Changing a nanobody at its interface with a Streptomyces GntR-type protein

The target was an HTH gntR-type domain-containing protein from Streptomyces.

Target sequence: MTELPRYEYVKLADAIEADIASGKLPQGAALPGERAMTDLYRVSIGTVRRAVVELRKRGLVATLPAKGTYVIGMPGGTDDSPGESEPEA

Starting nanobody, numbered sequentially rather than by an antibody scheme: EVQLVESGGGLVQPGGSLTLSCAASGFTSSFVIMAWYRQAPGKKRELVAGIVDDGTTNYADSVKGRFTISRDNAKNSVYLQMNSLRAEDTAVYYCAAFQPSYYNPNYLALYWGQGTLVTVSS

The predicted pose of the binder on its target:
């Protein structure tokens, strides 16, 4: 029996993954800060931190010390190489 | 201008190994994240592995234990060691690099290579 643990951090990770997939969080974008995420998603700081760990395990984000956590996962996928992608100002 | 050039792709039998290399040129500052992505015919491009400049790595579940990403910061090069290759690993593999944006501090600029083909077939 492994379904007894609370899954709040998995649900949060799934929601962020969906935003990455849809393009709401494009590649290279920073996630909101931890405090902002607790307010936005109505969860504890511990849940936010575990969700970020889960997103890293999924290969969707990378954490830069003192800078934040950034999206590296692909939105929805493409048939073509973007080759010339530039950040938004 | 930044250019990323992949090499090391080719035809290999199932169970075999390949090492992909990616060399960056035309840069004036280091990349904070380098990564490998792949796109199989008729499928979406997916992350395979990423590496931060502090050595922290991320892997897609489908390649954990078989693939190893590494980087040489002095050369601004990234490598992908692929072992125990399977037919489903057949894809074009793309090198990517992320660099701090001068225009938006909450965003990393993303650069792509042209891709190198890996075919796993008996």
């Amino acid at each position: 029996m492994t379904e007894l643990p609370r899954y709040e951090y998995v649900k949060l990770a799934d929601a962020i993954e969906a935003d990455i997939a849809s393009g709401k969080l494009p590649q290279g974008a920073a996630l909101p800060g931890e405090r902002a995420m607790t307010d936005l998603y109505r969860v504890s700081i511990g849940t936010v931190r575990r969700a970020v760990v889960e997103l890293r395990k999924r290969g969707l984000v990378a954490t830069l010390p003192a800078k934040g956590t950034y999206v590296i996962g692909m939105p929805g996928g493409t048939d073509d190489s973007p080759g010339e992608s530039e950040p938004e100002a | 201008e930044v250019q990323l050039v992949e090499s090391g792709g080719g035809l290999v039998q199932p169970g075999g190994s390949l090492t992909l290399s990616c060399a960056a040129s035309g840069f004036t500052s280091s990349f904070v994240i380098m990564a490998w992505y792949r796109q199989a015919p008729g499928k979406k491009r997916e992350l395979v592995a990423g590496i931060v400049d502090d050595g922290t790595t991320n892997y897609a579940d489908s390649v954990k234990g078989r693939f190893t990403i590494s980087r040489d910061n002095a050369k601004n090069s990234v490598y992908l060691q692929m072992n125990s290759l399977r037919a489903e690993d057949t894809a074009v593999y793309y090198c990517a690099a992320f660099q701090p944006s001068y225009y938006n501090p909450n965003y990393l600029a993303l650069y792509w290579g042209q891709g190198t083909l890996v075919t796993v077939s008996s």

Every structure and outcome here was predicted by computation, and none was confirmed by experiment.

The first candidate was Leu108Asp + Leu110Phe, in the nanobody's CDR3 loop. Leu108 lay against target Leu64 and Tyr70 and shared a backbone hydrogen bond with target Gly28, while Leu110 touched target Gln27. Relative to the starting design, the candidate was predicted to bind far worse. It had no reliable placement, possibly because aspartate could not replace leucine's nonpolar packing. The starting design remained the current lead.

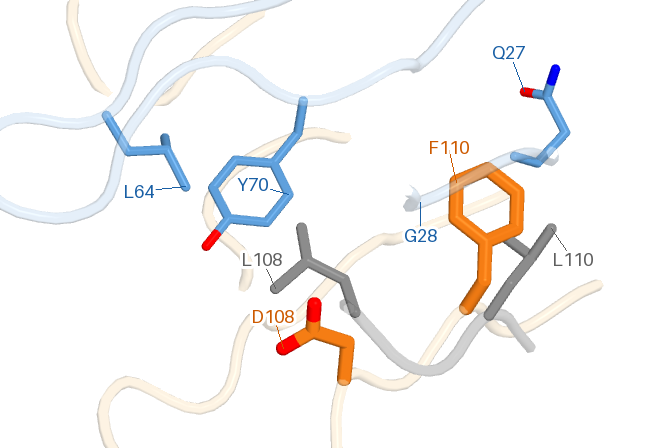
Leu108Asp + Leu110Phe, with old side chains gray, new ones orange, and target Gln27, Gly28, Leu64 and Tyr70 blue. Only one of the repeated predictions is pictured each time, with dashes for its possible hydrogen bonds; the text goes by what most predictions agree on, which may be fewer bonds.

Ile33Leu + Leu108Asn changed Leu108 along with CDR1's Ile33, which touched target Ala62, Leu64 and Ile72. The prediction marked this variant as sharply affinity-lowering, and its binding position was uncertain. Asparagine is uncharged, so lost packing may matter more than charge at position 108, although reshaping Ile33 could also have contributed.

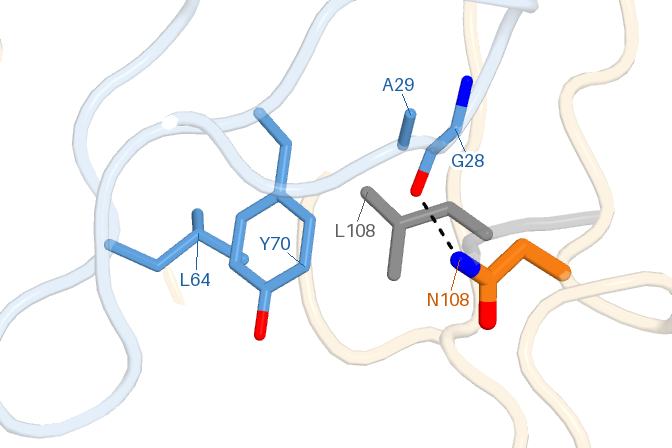
Leu108Asn beside target Gly28, Ala29, Leu64 and Tyr70.

In Val52Leu + Tyr103Met, the original CDR2 valine grazed target Ala62, Thr63 and Leu64, and the CDR3 tyrosine had no lasting contact. I'd call the pair neutral for predicted binding, and it was not kept. Leu52 settled against target Leu64, while Met103 found no steady partner. That gain was perhaps offset as the nanobody's Ile33 left target Ile72 and its Tyr37 lost a hydrogen bond to target Gln27.

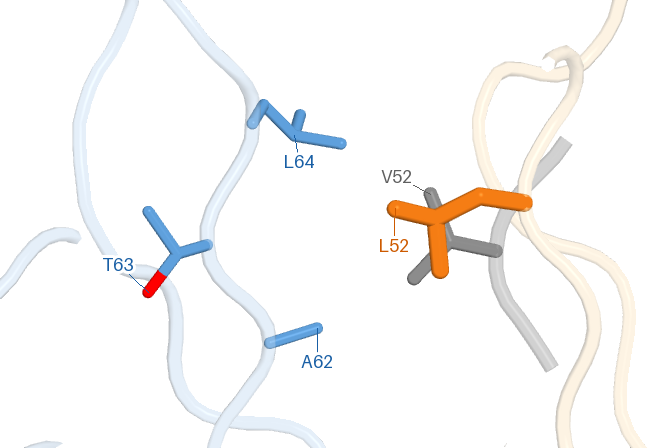
Val52Leu beside target Ala62, Thr63 and Leu64.

Ile33Ser + Leu108Met replaced two nanobody side chains that both rested on target Leu64. The model suggested that this greatly hindered recognition of the target, and it gave no dependable arrangement. Serine removes nonpolar surface and methionine lacks leucine's branching, so either could have loosened the fit.

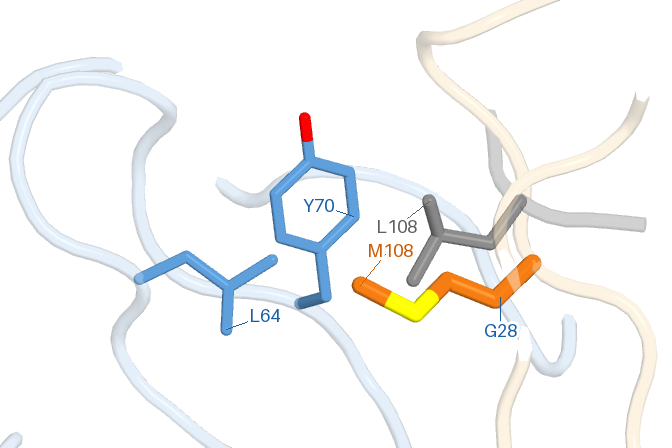
Leu108Met with target Gly28, Leu64 and Tyr70.

Val52Glu + Tyr107Glu altered the valine near target Leu64 and a CDR3 tyrosine lying on target Ala29. The changes badly hurt predicted binding, leaving no trustworthy contacts to read. Charged groups are costly to withdraw from water, and these nonpolar neighbors probably offered little in return.

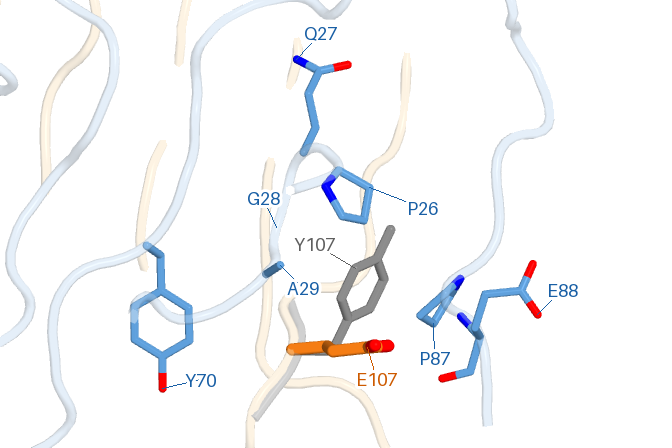
Tyr107Glu overlaid on the current lead's pose, near target Gln27, Gly28, Ala29 and Glu88.

Tyr103Phe + Leu110Ile made conservative changes to the unengaged Tyr103 and to the leucine touching target Gln27. Compared with the current lead, it was expected to bind about the same, and it was set aside. Ile110 still touched target Gln27 and Phe103 stayed unengaged, with small packing shifts elsewhere. Position 110 apparently accepted a similarly sized aliphatic side chain.

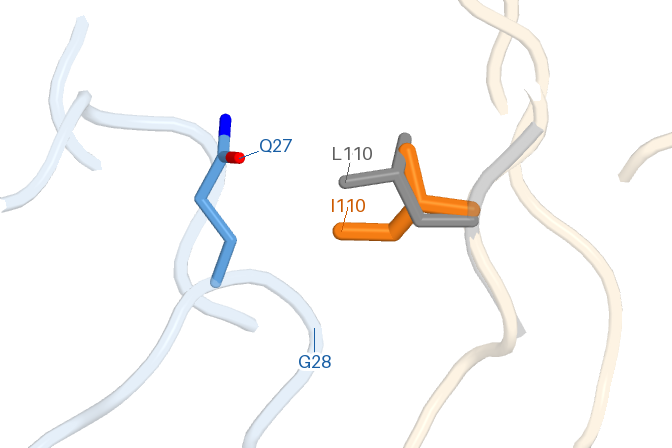
Leu110Ile beside target Gln27 and Gly28.

Ser101Thr + Tyr107Thr changed a CDR3 serine with no stable contact and the tyrosine on target Ala29. This variant was computed to preserve affinity and was not adopted. Thr101 made no steady contact, and Thr107 only brushed target Gly28 and Ala29, which suggests that the aromatic ring was dispensable.

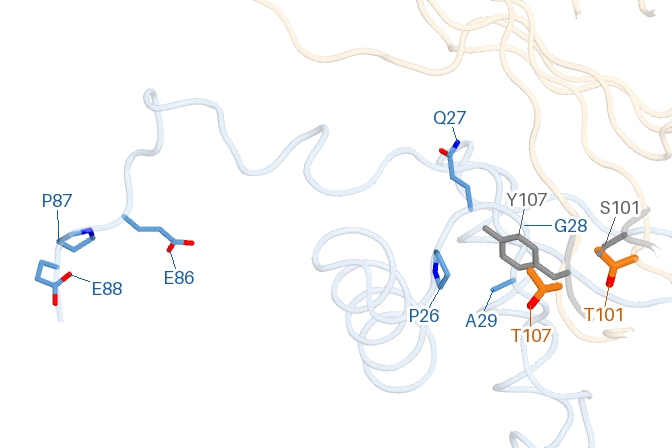
Ser101Thr + Tyr107Thr with target Pro26 to Ala29 and Glu86 to Glu88.

Leu108Asp + Leu110Thr returned to the leucines that met target Tyr70 and Gln27, respectively. I'd call it a heavy loser for predicted binding. The nanobody could not be placed with confidence. Asp108 had now fared poorly beside two different replacements for Leu110, making it the likelier cause.

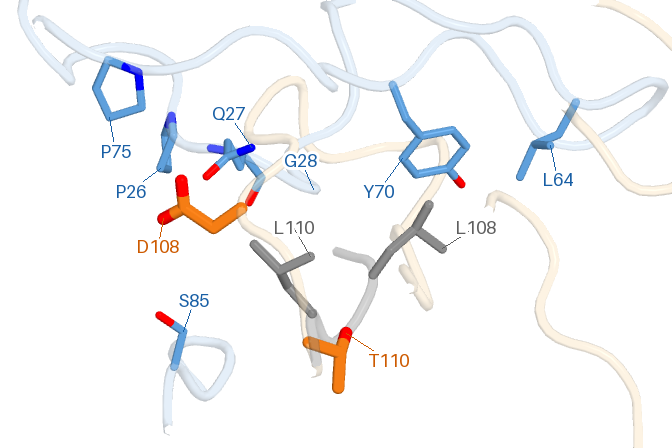
Leu108Asp + Leu110Thr overlaid on the current lead's pose, near target Gln27, Gly28, Leu64 and Tyr70.

Val32Leu + Ser101Met enlarged a CDR1 valine that touched target Leu64 and the serine that had no regular partner. According to the model, recognition of the target suffered greatly. No convincing complex emerged, so crowding by either larger side chain is only a guess.

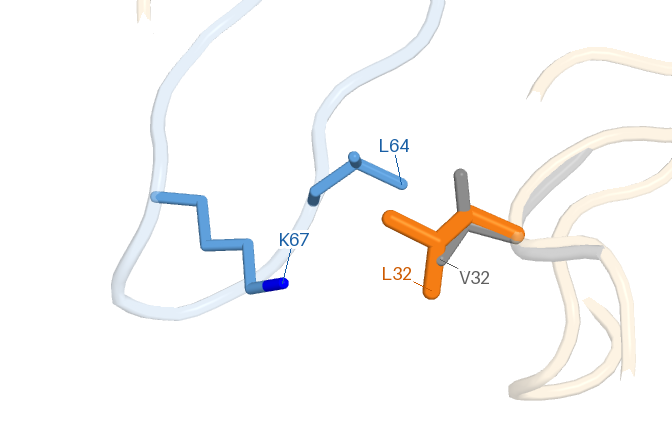
Val32Leu superimposed on the current lead's pose, beside target Leu64 and Lys67.

In Asn58Trp + Phe98Met, the old CDR2 asparagine skimmed target Arg56, Gly59, Val61, Ala62 and Ile72, while the CDR3 phenylalanine pressed on target Gly28 and Ile72. The changes hurt predicted binding, and the pose was unresolved. Tryptophan may have been too bulky, or methionine a poor substitute for the flat ring.

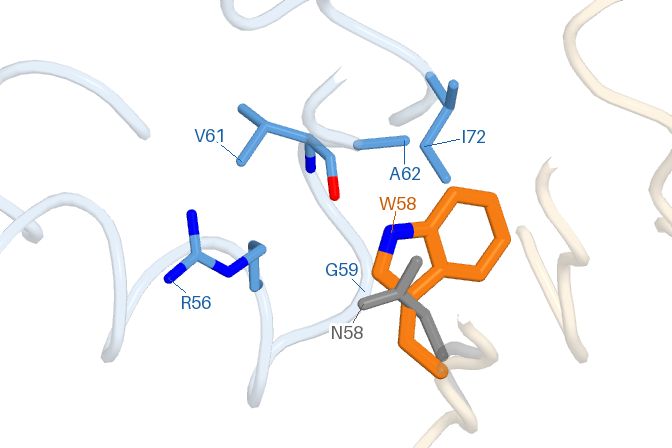
Asn58Trp overlaid on the current lead's pose, among target Arg56, Gly59, Val61, Ala62 and Ile72.

Val32Asp + Asn58Gln changed the valine on target Leu64 and the asparagine that lightly met target Arg56 and Val61. Relative to the current lead, it was predicted to bind better. Asp32 kept the contact with target Leu64 and formed a salt bridge with target Lys67. Gln58, one methylene longer than asparagine, hydrogen-bonded to the target backbone at Arg56 and Val61.

Charge pairing and longer reach plausibly outweighed the loss of some packing by the nanobody's Ile33 and of the bond from its Tyr37 to target Gln27. Neither change can be credited alone. Both were carried forward, and this candidate became the current lead.

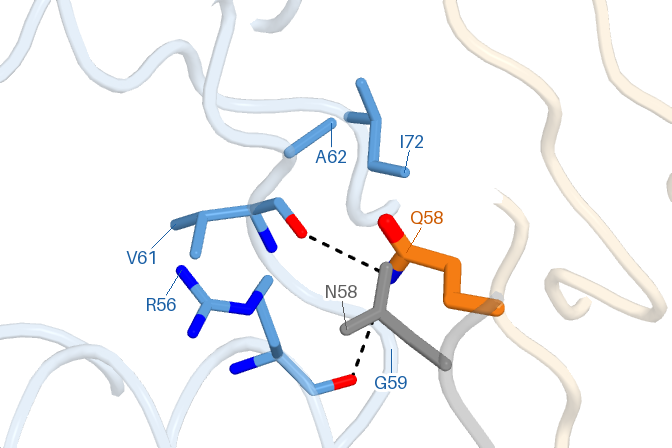
Asn58Gln among target Arg56, Gly59, Val61, Ala62 and Ile72.

Ile33Val + Leu108Ile was built on that design, where Ile33 touched target Leu64, and Leu108 bonded to target Gly28 and lay on target Tyr70. The variant was predicted to lower affinity steeply and had no reliable pose. Both replacements are hydrophobic, so size or branching probably mattered at one or both sites.

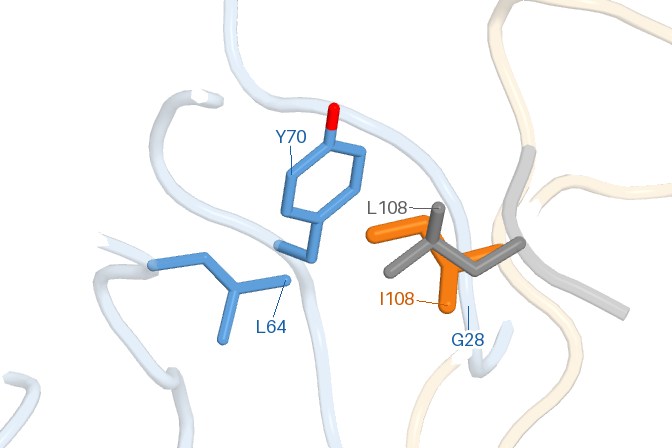
Leu108Ile beside target Gly28, Leu64 and Tyr70.

Asn106Gly + Leu108Ile altered CDR3 residues whose backbones bonded to those of target Ala30 and Gly28, respectively. I'd judge it a loser for modelled binding, by a wide margin. Those bonds survived, and Ile108 touched target Gly28 and Tyr70. Farther away, the nanobody lost Gln58's bond to target Arg56, Arg45's contact with target Met74 and Asp54's with target Pro65. A more flexible, differently branched loop may have changed how the whole nanobody sat.

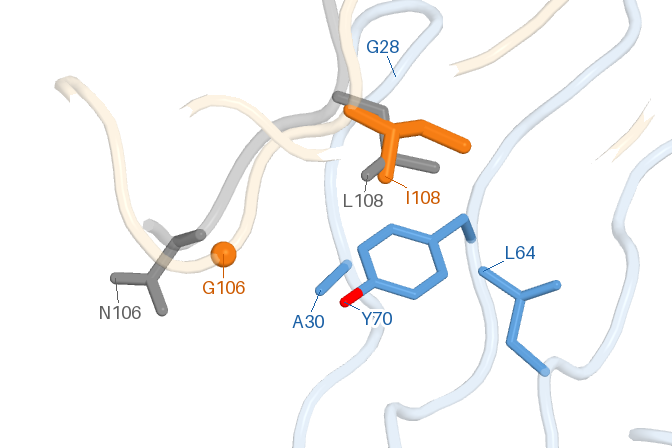
Asn106Gly + Leu108Ile with target Gly28, Ala30, Leu64 and Tyr70.

Pro105Tyr + Leu108Ser replaced a CDR3 proline that scarcely reached target Tyr70 and the leucine resting on the same residue. The model suggested poorer recognition of the target. Tyr105's backbone hydrogen-bonded to target Tyr70, while Ser108 still touched that residue and kept the bond to target Gly28. The contacts do not readily explain the decline, though serine buries much less nonpolar surface than leucine.

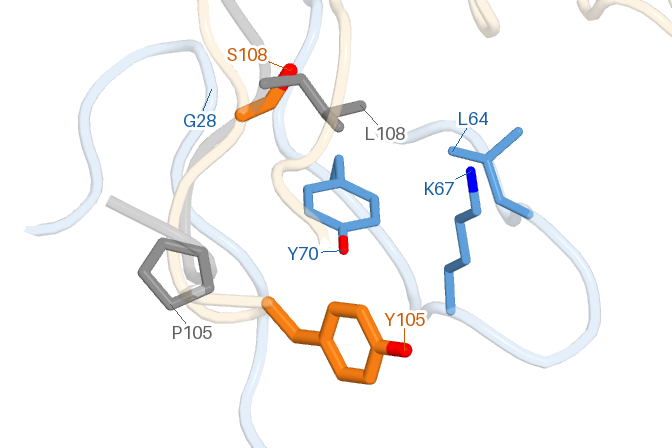
Pro105Tyr + Leu108Ser with target Gly28, Leu64, Lys67 and Tyr70.

Val52Ile + Pro100Ile changed the valine now resting on target Leu64 and a CDR3 proline without a consistent contact. The changes helped predicted binding. Ile52 reached target Leu64 and Pro65, and Ile100 lay against target Leu64, Lys67 and Tyr70. Together they probably covered this largely nonpolar patch more fully, though their separate effects are unknown. Both joined Asp32 and Gln58 in the current lead.

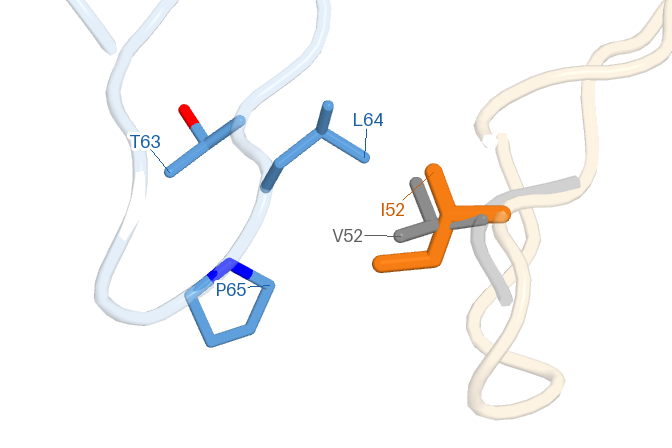
Val52Ile beside target Thr63, Leu64 and Pro65.

Ile100Thr + Leu108Val shortened two nanobody side chains that met target Tyr70. Against the current lead, it was expected to bind far worse. Thr100 gained a hydrogen bond to target Lys67 but left target Leu64, and Val108 lost the backbone bond to target Gly28. The new polar contact apparently could not repay those losses.

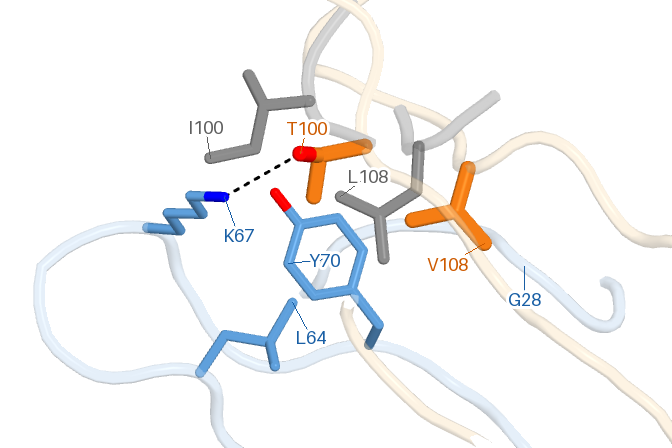
Ile100Thr + Leu108Val with target Gly28, Leu64, Lys67 and Tyr70.

Ile33Val + Asn106Tyr changed the isoleucine on target Leu64 and the asparagine bonded through its backbone to target Ala30. The prediction classed this variant as affinity-lowering. Tyr106 kept that bond, but Val33 only grazed the target, and the nanobody's Ile100 also left target Leu64. Thinner packing there may have outweighed new contacts between the nanobody's Tyr107 and target Gln27 and Gly28.

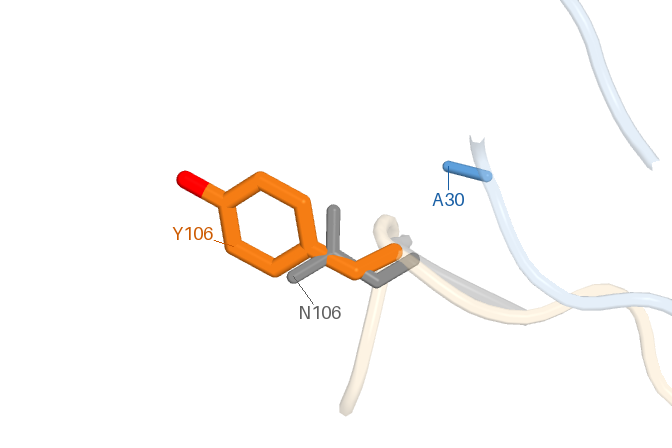
Asn106Tyr beside target Ala30.

Ile52Tyr + Phe98Val replaced the isoleucine on target Leu64 and Pro65 and the phenylalanine on target Ile72. I'd call it a large loss for predicted binding. With no credible pose the cause is uncertain, but tyrosine could have crowded one site while valine left a gap at the other.

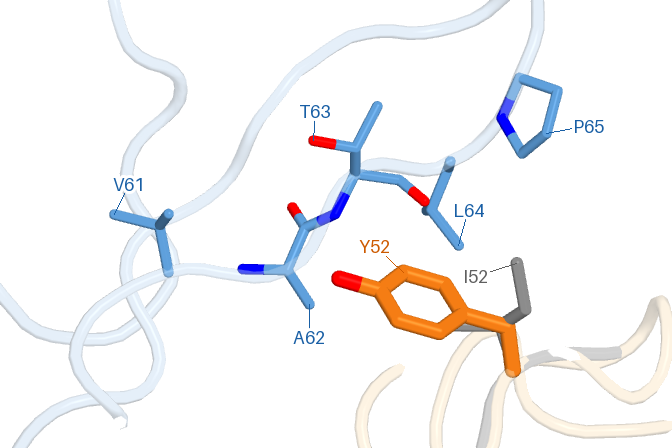
Ile52Tyr superimposed on the current lead's pose, along target Val61 to Pro65.

Leu108Ile + Leu110Tyr changed the leucine on target Gly28 and Tyr70 and the one on target Gln27. The model suggested that the pair hindered recognition. Ile108 retained the leucine's contacts and Tyr110 touched target Gln27 and Gly28, but the nanobody shifted position, perhaps to accommodate the ring or the altered branching. The current lead stayed as it was.

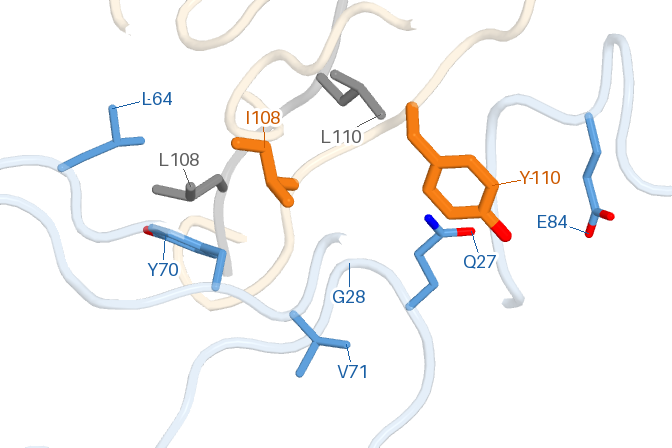
Leu108Ile + Leu110Tyr near target Gln27, Gly28, Leu64 and Tyr70.

The best design overall carried Val32Asp + Val52Ile + Asn58Gln + Pro100Ile. It was predicted to bind far better than the starting nanobody, with moderate confidence in its modelled interface.

Final sequence: EVQLVESGGGLVQPGGSLTLSCAASGFTSSFDIMAWYRQAPGKKRELVAGIIDDGTTQYADSVKGRFTISRDNAKNSVYLQMNSLRAEDTAVYYCAAFQISYYNPNYLALYWGQGTLVTVSS

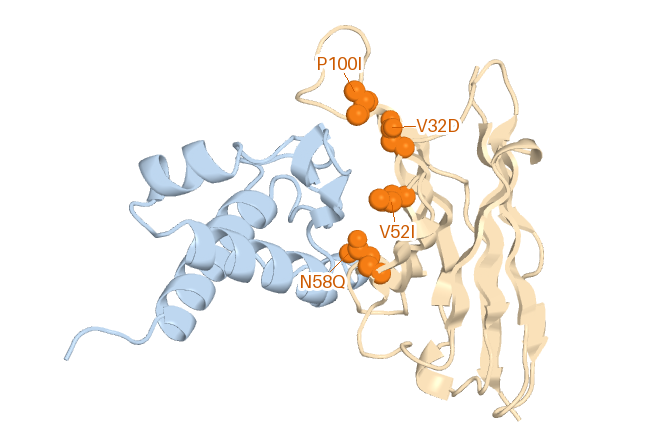
The whole final complex, with the target pale blue, the nanobody pale orange and side chains that differ from the start as orange spheres.

The predictions favor a binder that covers target Leu64, Pro65 and Tyr70 with well-fitted aliphatic side chains, here isoleucines at 33, 52 and 100 and leucine at 108. Around that patch, they favor polar groups with a definite partner: aspartate at 32 for target Lys67, and glutamine at 58 for the target backbone at Arg56 and Val61. The gains came in pairs, so these individual roles are inferred from contacts.

The favored design also retains the backbone bonds from its Asn106 and Leu108 to target Ala30 and Gly28, with Phe98 on target Ile72 and a medium aliphatic residue at 110 on target Gln27. Its framework residues Tyr37, Arg45, Leu47 and Trp112 cover the region around target Ile72 and Met74, though they were never varied. Nanobody positions 101, 103 and 107 tolerated some changes without predicted benefit.

Above all, the predictions argue against replacing the nanobody's Leu108. It was never changed alone, but every candidate lacking it fell behind, even with isoleucine or methionine in its place. With the same caution about paired changes, they disfavor replacing Ile33 or Phe98, shrinking Ile100, putting glutamate at 52 and 107, or adding aromatic bulk at 52, 58 or 110. On this surface, the shape of a side chain appears to matter as much as its hydrophobicity.